A Helical Minibinder for a Sel1 Repeat from Snodgrassella

Let's begin with a tyrosine. It sits on a helix near the end of our target, a Sel1 repeat protein from Snodgrassella, and both helices of our 65-residue starting binder lean on it. Every structure and outcome we'll discuss is computed, a model's forecast of binding with no measurement behind it.

Here is the target: MSNEKMDTKKSDKFLSTLEAAQKGDADAQFNLGVMYENGEETEQNYAEAYKYYRLAAEQGNIGAQVNLGLFYSEGYEVEQNYEKAAEYYAAAAAQGDAIAQYNLGLLYENGDGVE

And here is the starting binder: MKELTKEEAIERAREIQKDFLENEEEFEKEAEEARELFDAGKGKNLYETNLFYQLKRVVKKALKR

The two are predicted to dock like this:
């Protein structure tokens, strides 16, 4: 028997994503973060979302960098910090991401956490 | 890619907002196609689905200002 007996809300898709994420697959880590953030395939858990986004972002995953920027700009699971939000957005923006470029531009326009 | 200046970032944000508002239906369609591929085991990640909804949220929040 597997750990799926201990949580009846988890799907096979969640479990396979978890396995890949634990092996270091950055896309899987990002996907797991999205599943936890939205309560998709598992119960919603912002703390676990943050954890997996951190792992994926350390590997350069654009979506994770954007979502950490949002966590810091809104104060989800962390103390609100526009400087850290800008750092994450800048990393994703440097990779060409439109959401990150948009959010970074808003921070500049409002004077939040940027020079 | 190099960092954007303050003025370039602001201008880019305005361009992105305009593009999103003019093409929201196309962005949504791309996100739904990406989700279908992911659900079928053919897509690697949920980024485009997440991208659309996050962009929709932040653009709408900014417009309320």
């Amino acid at each position: 028997m597997s750990n799926e007996k201990m949580d009846t809300k988890k799907s096979d898709k969640f479990l396979s994503t978890l396995e890949a994420a634990q092996k270091g697959d950055a896309d899987a880590q990002f996907n797991l973060g999205v599943m936890y953030e939205n309560g998709e395939e598992t119960e919603q858990n912002y703390a676990e979302a943050y954890k997996y986004y951190r792992l994926a972002a350390e590997q350069g995953n654009i979506g994770a960098q954007v979502n950490l920027g949002l966590f810091y700009s809104e104060g989800y699971e962390v103390e609100q910090n526009y400087e850290k939000a800008a750092e994450y957005y800048a990393a994703a923006a440097a990779q060409g991401d439109a959401i990150a470029q948009y959010n970074l531009g808003l921070l500049y326009e409002n004077g939040d956490g940027v020079e | 890619m190099k960092e954007l200046t303050k003025e370039e970032a602001i201008e880019r944000a305005r361009e992105i907002q305009k593009d999103f508002l003019e093409n929201e239906e196309e962005f949504e369609k791309e996100a739904e196609e990406a989700r279908e591929l992911f659900d079928a085991g053919k897509g690697k990640n949920l980024y485009e689905t997440n991208l659309f909804y996050q962009l929709k949220r932040v653009v709408k929040k900014a417009l309320k200002r």

That tyrosine is target Tyr102. The binder's first helix runs past it and along target Tyr108, then reaches across to target Met35. A loop passes target Asn31, and the second helix returns over target Asn67 and Ile99. Each candidate is built on the running best and compared with it. Swaps always name binder residues, and the partners they touch belong to the target.

1. We start with Arg12Glu/Arg35Gln/Leu46Tyr. In the first helix, Arg12 hydrogen-bonds to target Gln101 and Arg35 forms a salt bridge with Glu40, while Leu46, in the loop, rests on Asn31 and Val34. The candidate ranks lower, so we keep the starting design. The model finds no convincing placement for this binder, leaving us no contacts to read and no way to apportion blame.

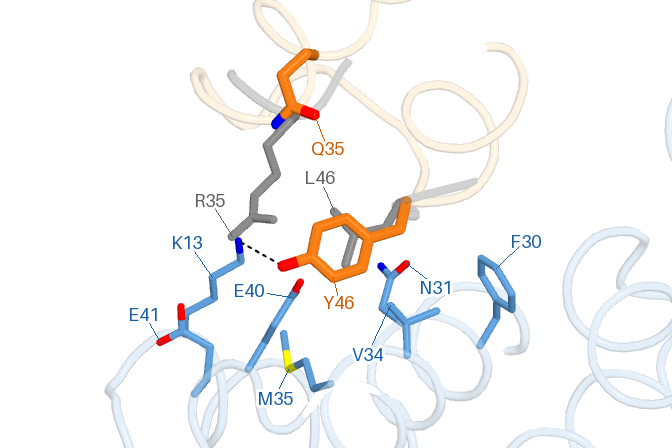
Leu46Tyr and Arg35Gln near target Asn31, Val34 and Glu40, with old side chains in gray, new ones in orange and target residues in blue. In every panel, a dashed line is a polar contact in that particular model; the text counts only contacts that most of the models share.

2. Next is Ile10Phe, at a first-helix position that lies against target Tyr108 and Glu109. Computed binding goes down, and the swap is dropped. Again the pose is too uncertain to interpret, though a rigid ring may simply be too bulky here.

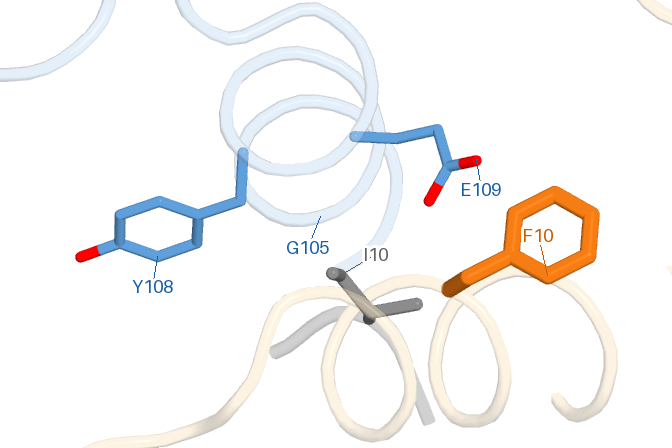
Ile10Phe beside target Gly105, Tyr108 and Glu109.

3. Leu55Met changes a second-helix residue nestled against target Ile99 and Tyr102. It is predicted to stabilize the complex and becomes the running best. Methionine keeps the same partners, so the contacts don't explain the gain; perhaps its flexible, unbranched chain fits between them more comfortably.

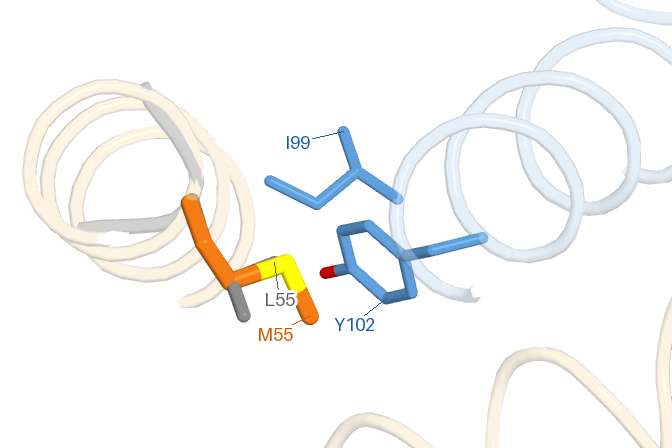
Leu55Met with target Ile99 and Tyr102.

4. Now consider Lys44Arg/Asn50Pro. Loop residue Lys44 makes a backbone hydrogen bond with target Asn31, and Asn50, in the second helix, touches Phe30 and Val34 and hydrogen-bonds to Asn67. This scores below the running best and is set aside. Arginine only grazes Asp27 and Asn31, and proline holds no lasting contact. Proline can also distort a helix, although either swap could be responsible.

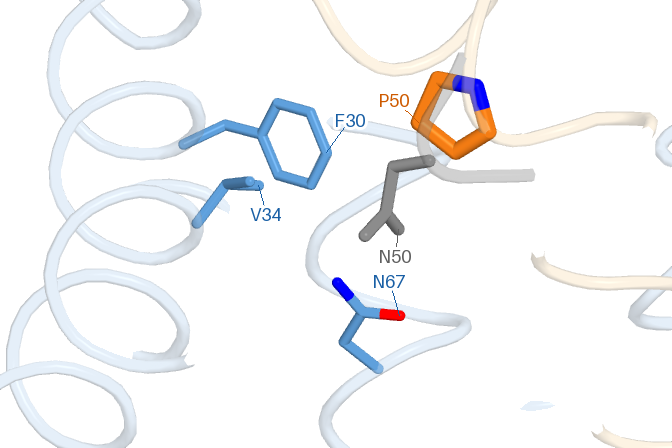
Asn50Pro near target Phe30, Val34 and Asn67.

5. Leu51Ser/Gln54Asn shortens two second-helix side chains, which lie on target Ile99 and Leu70 respectively. The pair ranks higher, and we carry both forward. Serine hardly reaches Ile99, but Asn54 keeps Leu70 and adds a hydrogen bond to Asn67. The shorter amide seems well placed for that partner, though we cannot separate its effect from the serine's.

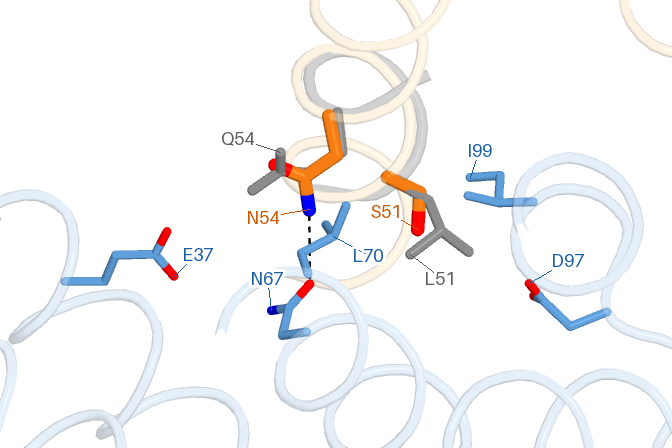
Gln54Asn and Leu51Ser with target Asn67, Leu70, Asp97 and Ile99.

6. In Lys2Gly/Arg14Val, Lys2 has no regular partner, whereas Arg14, in the first helix, forms a salt bridge with target Glu109. Computed binding is essentially unchanged, and the running best stands. Neither new residue engages the target, while binder Phe38 picks up a backbone hydrogen bond to Lys13. The lost bridge appears dispensable, perhaps because water competes for those charges.

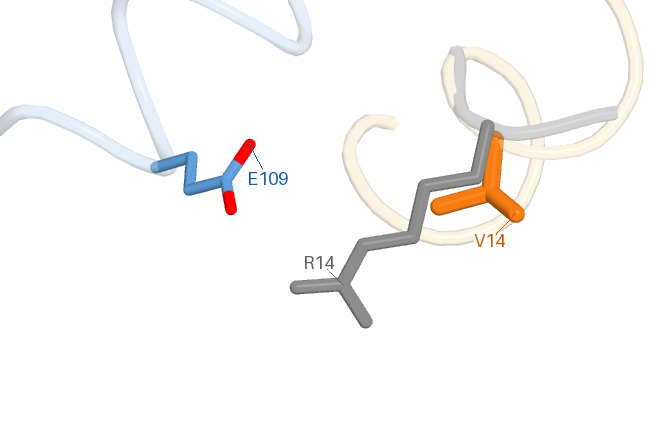
Arg14Val opposite target Glu109.

7. Ile10Val trims a methyl group from the residue against target Tyr108 and Glu109. It scores level with the running best, so isoleucine stays. Valine reaches the same partners. Together with the phenylalanine result, this suggests a spot suited to a compact, branched side chain.

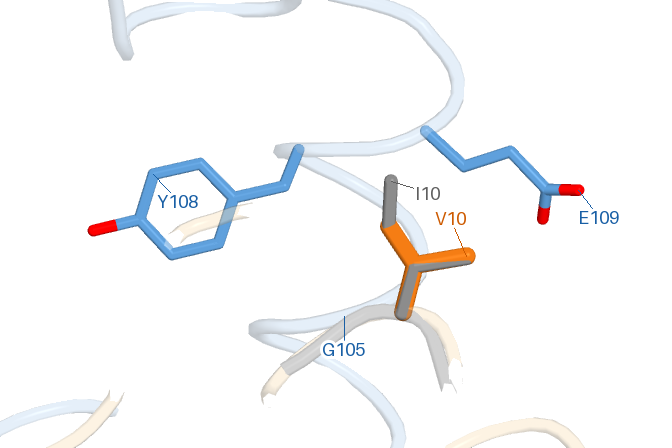
Ile10Val beside target Gly105, Tyr108 and Glu109.

8. Here is Leu46Tyr alone, replacing the loop leucine that covers target Asn31 and Val34 and bonds to Asn31 through the backbone. The swap is expected to hurt, and we leave it behind. Tyrosine preserves those contacts and even adds Met35, so lost contacts are not the explanation. Its larger, more polar ring may fit awkwardly.

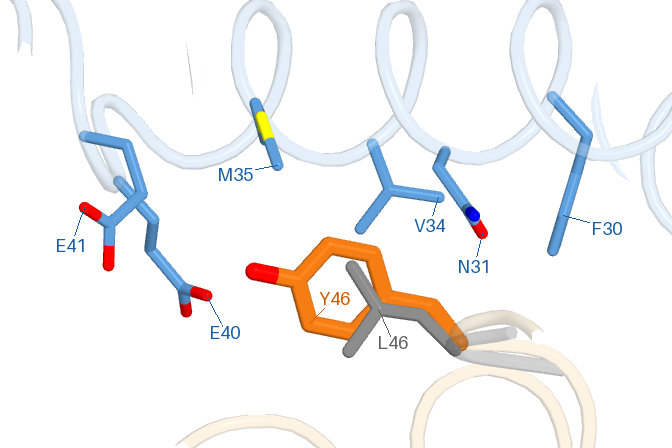
Leu46Tyr among target Asn31, Val34 and Met35.

9. Arg35Lys/Asn45Asp/Ala62Asn spans the binder. Arg35 pairs with target Glu40, loop residue Asn45 touches Asp27, and Ala62, late in the second helix, meets Leu106. Computed binding goes up, and all three swaps join the running best. Asn62 keeps Leu106 and hydrogen-bonds to Tyr102, and binder Met55 now reaches Ala98. Those additions plausibly outweigh two apparent drawbacks: Lys35 scarcely meets Glu40, and Asp45 sits near the like-charged Asp27.

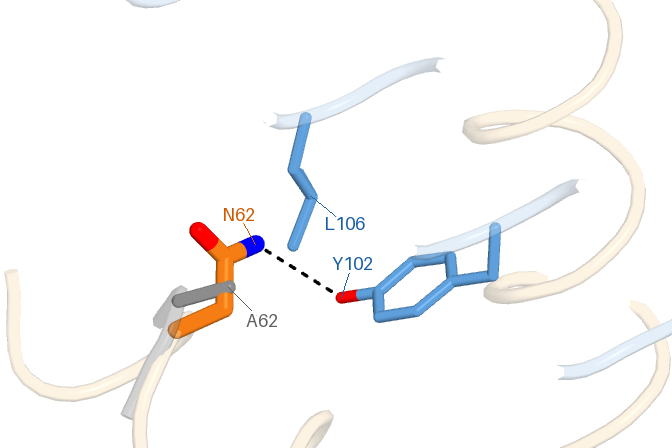
Ala62Asn with target Tyr102 and Leu106.

10. Arg57Tyr/Arg65Trp puts aromatics toward the binder's end, where Arg57 brushes target Leu70 and Tyr76 and Arg65 has no settled partner. The candidate ranks lower and is not kept. Tyr57 hydrogen-bonds to Glu74, and Trp65 lies on Leu106 and bonds to Glu109. However, the hydrogen bonds from binder Lys44 to Asn31 and binder Asn62 to Tyr102 disappear. The new rings may gain their contacts by shifting the binder off better ones.

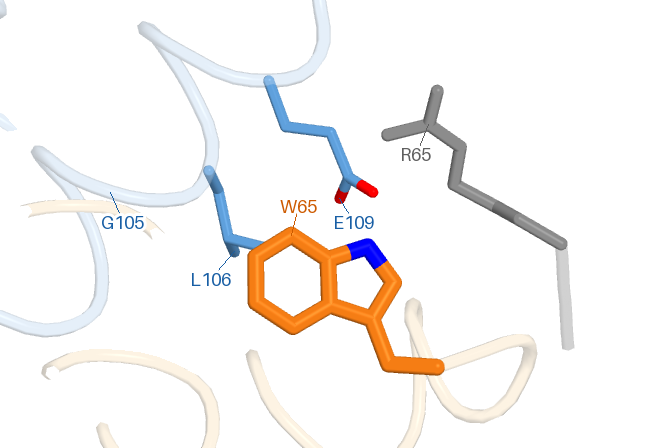
Arg65Trp near target Leu106 and Glu109, with the old binder laid onto the new pose.

11. Take Lys35Ile/Phe38Trp, both in the first helix. Lys35 skims target Glu40, while Phe38 sits against Lys13, Asn31 and Met35. The pair is predicted to destabilize the complex, so we discard it. Isoleucine loses touch with the target, and tryptophan retains phenylalanine's partners. The cause is unclear, though the larger ring could be a poorer fit.

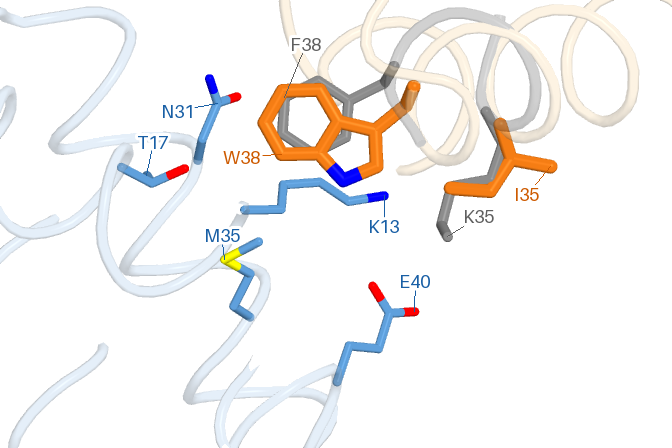
Phe38Trp and Lys35Ile near target Lys13, Asn31, Met35 and Glu40.

12. Next comes Ile10Val/Asp45Lys/Lys61His. Ile10 touches target Tyr108 and Glu109, Asp45 neighbors Asp27, and second-helix Lys61 forms a salt bridge with Glu74. This scores far below the running best, which we retain. Valine keeps its partners, Lys45 only brushes Asp27 and Asn31, and the shorter, mostly neutral histidine loses Glu74. Since Ile10Val alone was harmless, suspicion falls on the broken bridge, the reversed loop charge, or both.

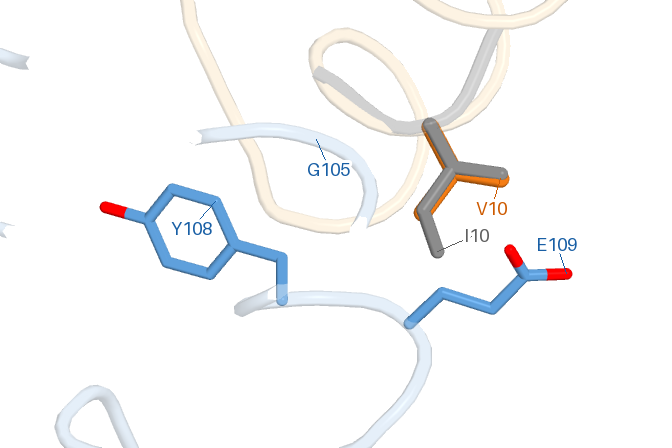
Ile10Val next to target Gly105, Tyr108 and Glu109.

13. Arg14Asn/Phe38Gln replaces the arginine paired with target Glu109 and the ring against Lys13, Asn31 and Met35. Computed binding goes down sharply, and neither swap survives. Asn14 hardly contacts Glu109, and Gln38 keeps only the backbone bond to Lys13. Losing Arg14 was tolerated earlier, so the missing ring is the likelier cause.

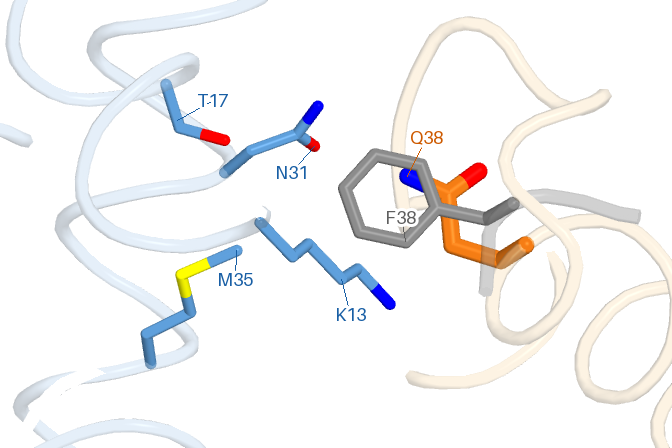
Phe38Gln with target Lys13, Thr17, Asn31 and Met35.

14. With Lys42Glu/Val58Glu, we change a loop lysine that has no stable partner and a second-helix valine resting on target Tyr102. The candidate ranks about the same and is not adopted. Glu42 stays unengaged, while Glu58 touches Leu70, Tyr102 and Asn103 but approaches the acidic Glu74. Extra packing and charge repulsion may roughly cancel.

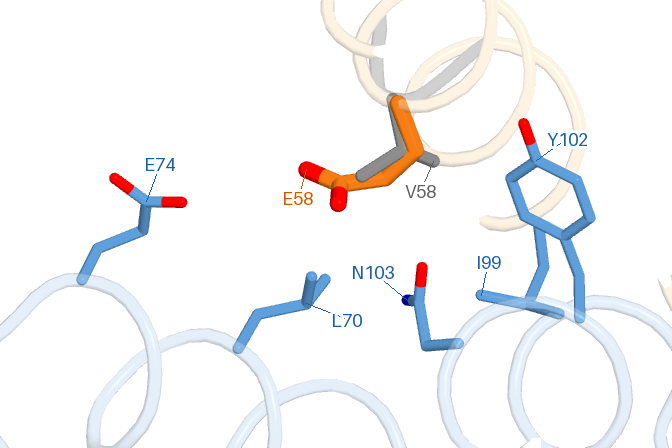
Val58Glu among target Leu70, Glu74, Tyr102 and Asn103.

15. Phe38Leu/Asp39Glu alters the ring on target Lys13, Asn31 and Met35, along with the neighboring aspartate, which now lies near Glu41. The pair is expected to hurt badly, and the running best holds. Neither replacement keeps a dependable contact. Binder Lys44 also loses its bond to Asn31, and binder Asn50 leaves Phe30. This whole region seems to loosen, suggesting that hydrophobicity alone is not enough at position 38, although Glu39 may contribute.

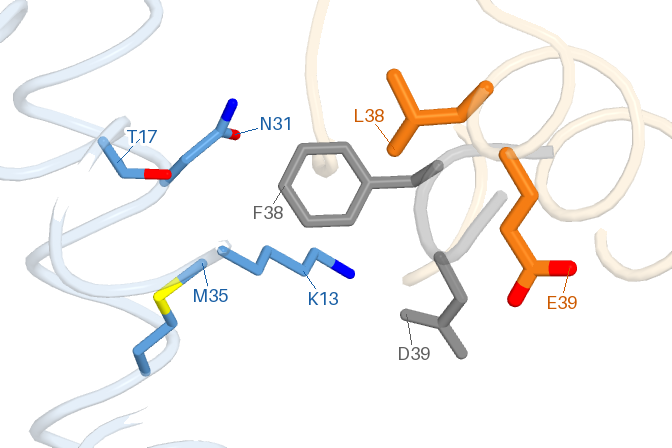
Phe38Leu and Asp39Glu near target Lys13, Asn31 and Met35.

16. Val58Glu/Val59Ile changes adjacent second-helix valines, both against target Tyr102. Computed binding barely moves, so the valines remain. Glu58 again reaches Leu70 and Asn103 while nearing Glu74, and both new residues touch Tyr102. This flank of the tyrosine apparently accepts somewhat larger side chains without rewarding them.

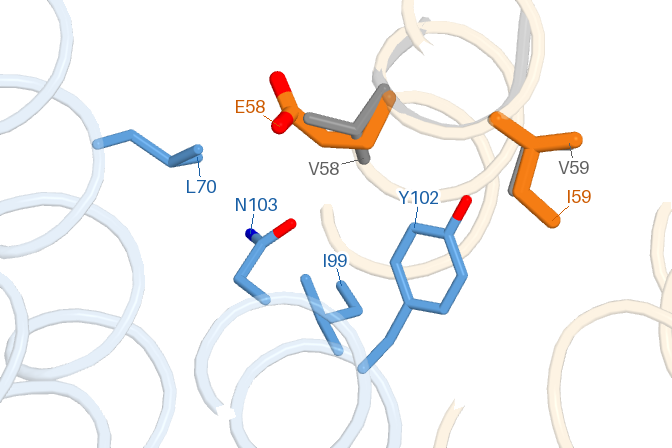
Val58Glu and Val59Ile with target Leu70, Tyr102 and Asn103.

17. Asp45Asn/Ser51Leu/Met55Leu restores three starting residues. Asp45 is near target Asp27, Ser51 grazes Asp97 and Ile99, and Met55 lies across Ala98, Ile99 and Tyr102. The candidate ranks much lower, and we keep the running best. Asn45 only skims Asn31, Leu51 regains Ile99, Leu55 misses Ala98, and binder Leu46 stops packing against Asn31. The result agrees with methionine's earlier advantage, but the other reversions may share the cost.

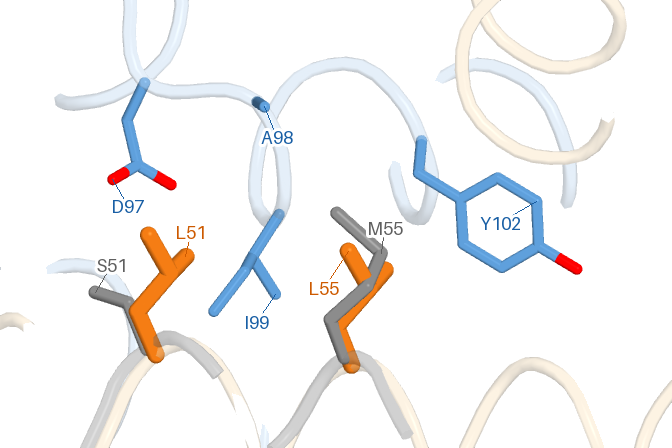
Met55Leu and Ser51Leu with target Asp97, Ala98, Ile99 and Tyr102.

18. Now Lys35Arg/Leu46Tyr/Lys61Arg. Lys35 lightly touches target Glu40, Leu46 covers Asn31 and Val34, and Lys61 pairs with Glu74. The combination is predicted to destabilize the complex and is dropped. Arg61 preserves its salt bridge, and Arg35 bridges to Glu40 but approaches the positive Lys13. Tyr46 reaches target Met35 just as binder Phe38 loses it. Having hurt on its own, the tyrosine is a reasonable suspect, perhaps by crowding that phenylalanine.

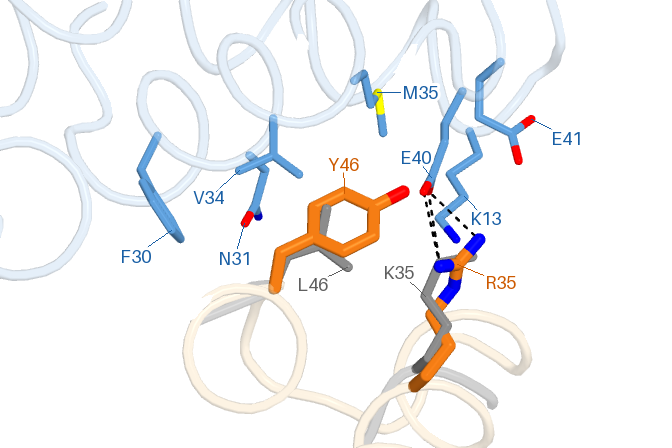
Leu46Tyr and Lys35Arg near target Lys13, Asn31, Met35 and Glu40.

19. Phe38Met/Asn50Gln replaces the ring on target Lys13, Asn31 and Met35, and the amide that touches Phe30 and Val34 and bonds to Asn67. It scores far below the running best and is not carried forward. Met38 retains only the backbone bond. Gln50 keeps Val34 but trades Phe30 and Asn67 for hydrogen bonds to target Glu37 and Asn38, and binder Met55 loses Ala98. Both the absent ring and the redirected amide could matter.

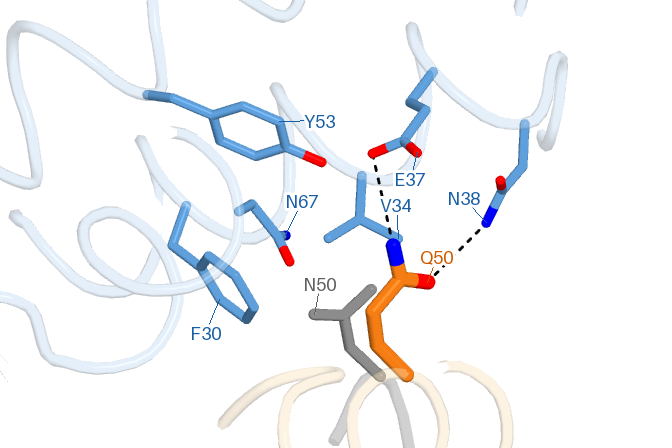
Asn50Gln among target Phe30, Val34, Glu37, Asn38 and Asn67.

The overall best is therefore candidate 9, carrying Arg35Lys/Asn45Asp/Leu51Ser/Gln54Asn/Leu55Met/Ala62Asn. It ranks far higher than the starting design, and the model is confident in its interface.

Here is its sequence: MKELTKEEAIERAREIQKDFLENEEEFEKEAEEAKELFDAGKGKDLYETNSFYNMKRVVKKNLKR

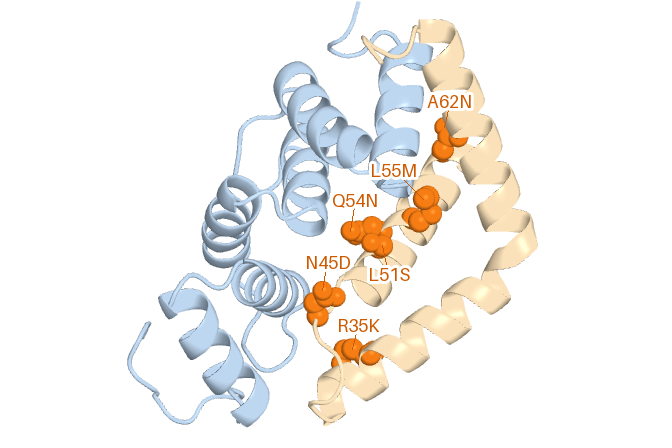
The final complex, with the target in pale blue, the binder in pale orange and the side chains that differ from the start as orange spheres.

So what does this target want? The predictions favor surrounding target Tyr102 with nonpolar side chains, from binder Ala13, Ile16, Met55, Val58 and Val59, with hydrogen bonds from binder Gln17 and Asn62. Methionine over leucine at 55 is the one gain shown by a lone swap. Against target Tyr108, they favor isoleucine or valine at binder position 10.

Around target Asn31 and Met35, they favor binder Phe38 and Leu46. Every candidate replacing Phe38 ranks lower, and much lower without an aromatic ring, though each carries another swap. Short amides at binder positions 50 and 54 suit target Asn67, and a positive residue at 61 appears to suit target Glu74, while the salt bridge from binder Arg14 looks optional. Binder Ser51 and Asp45 belong to the best combination, but their individual value is unresolved.

Finally, the predictions argue against phenylalanine at binder position 10 and tyrosine at 46, and more tentatively against proline or glutamine at 50 and bulky aromatics at 57 and 65. On this surface, added contacts are a poor bargain when they displace the ones already holding the binder in place.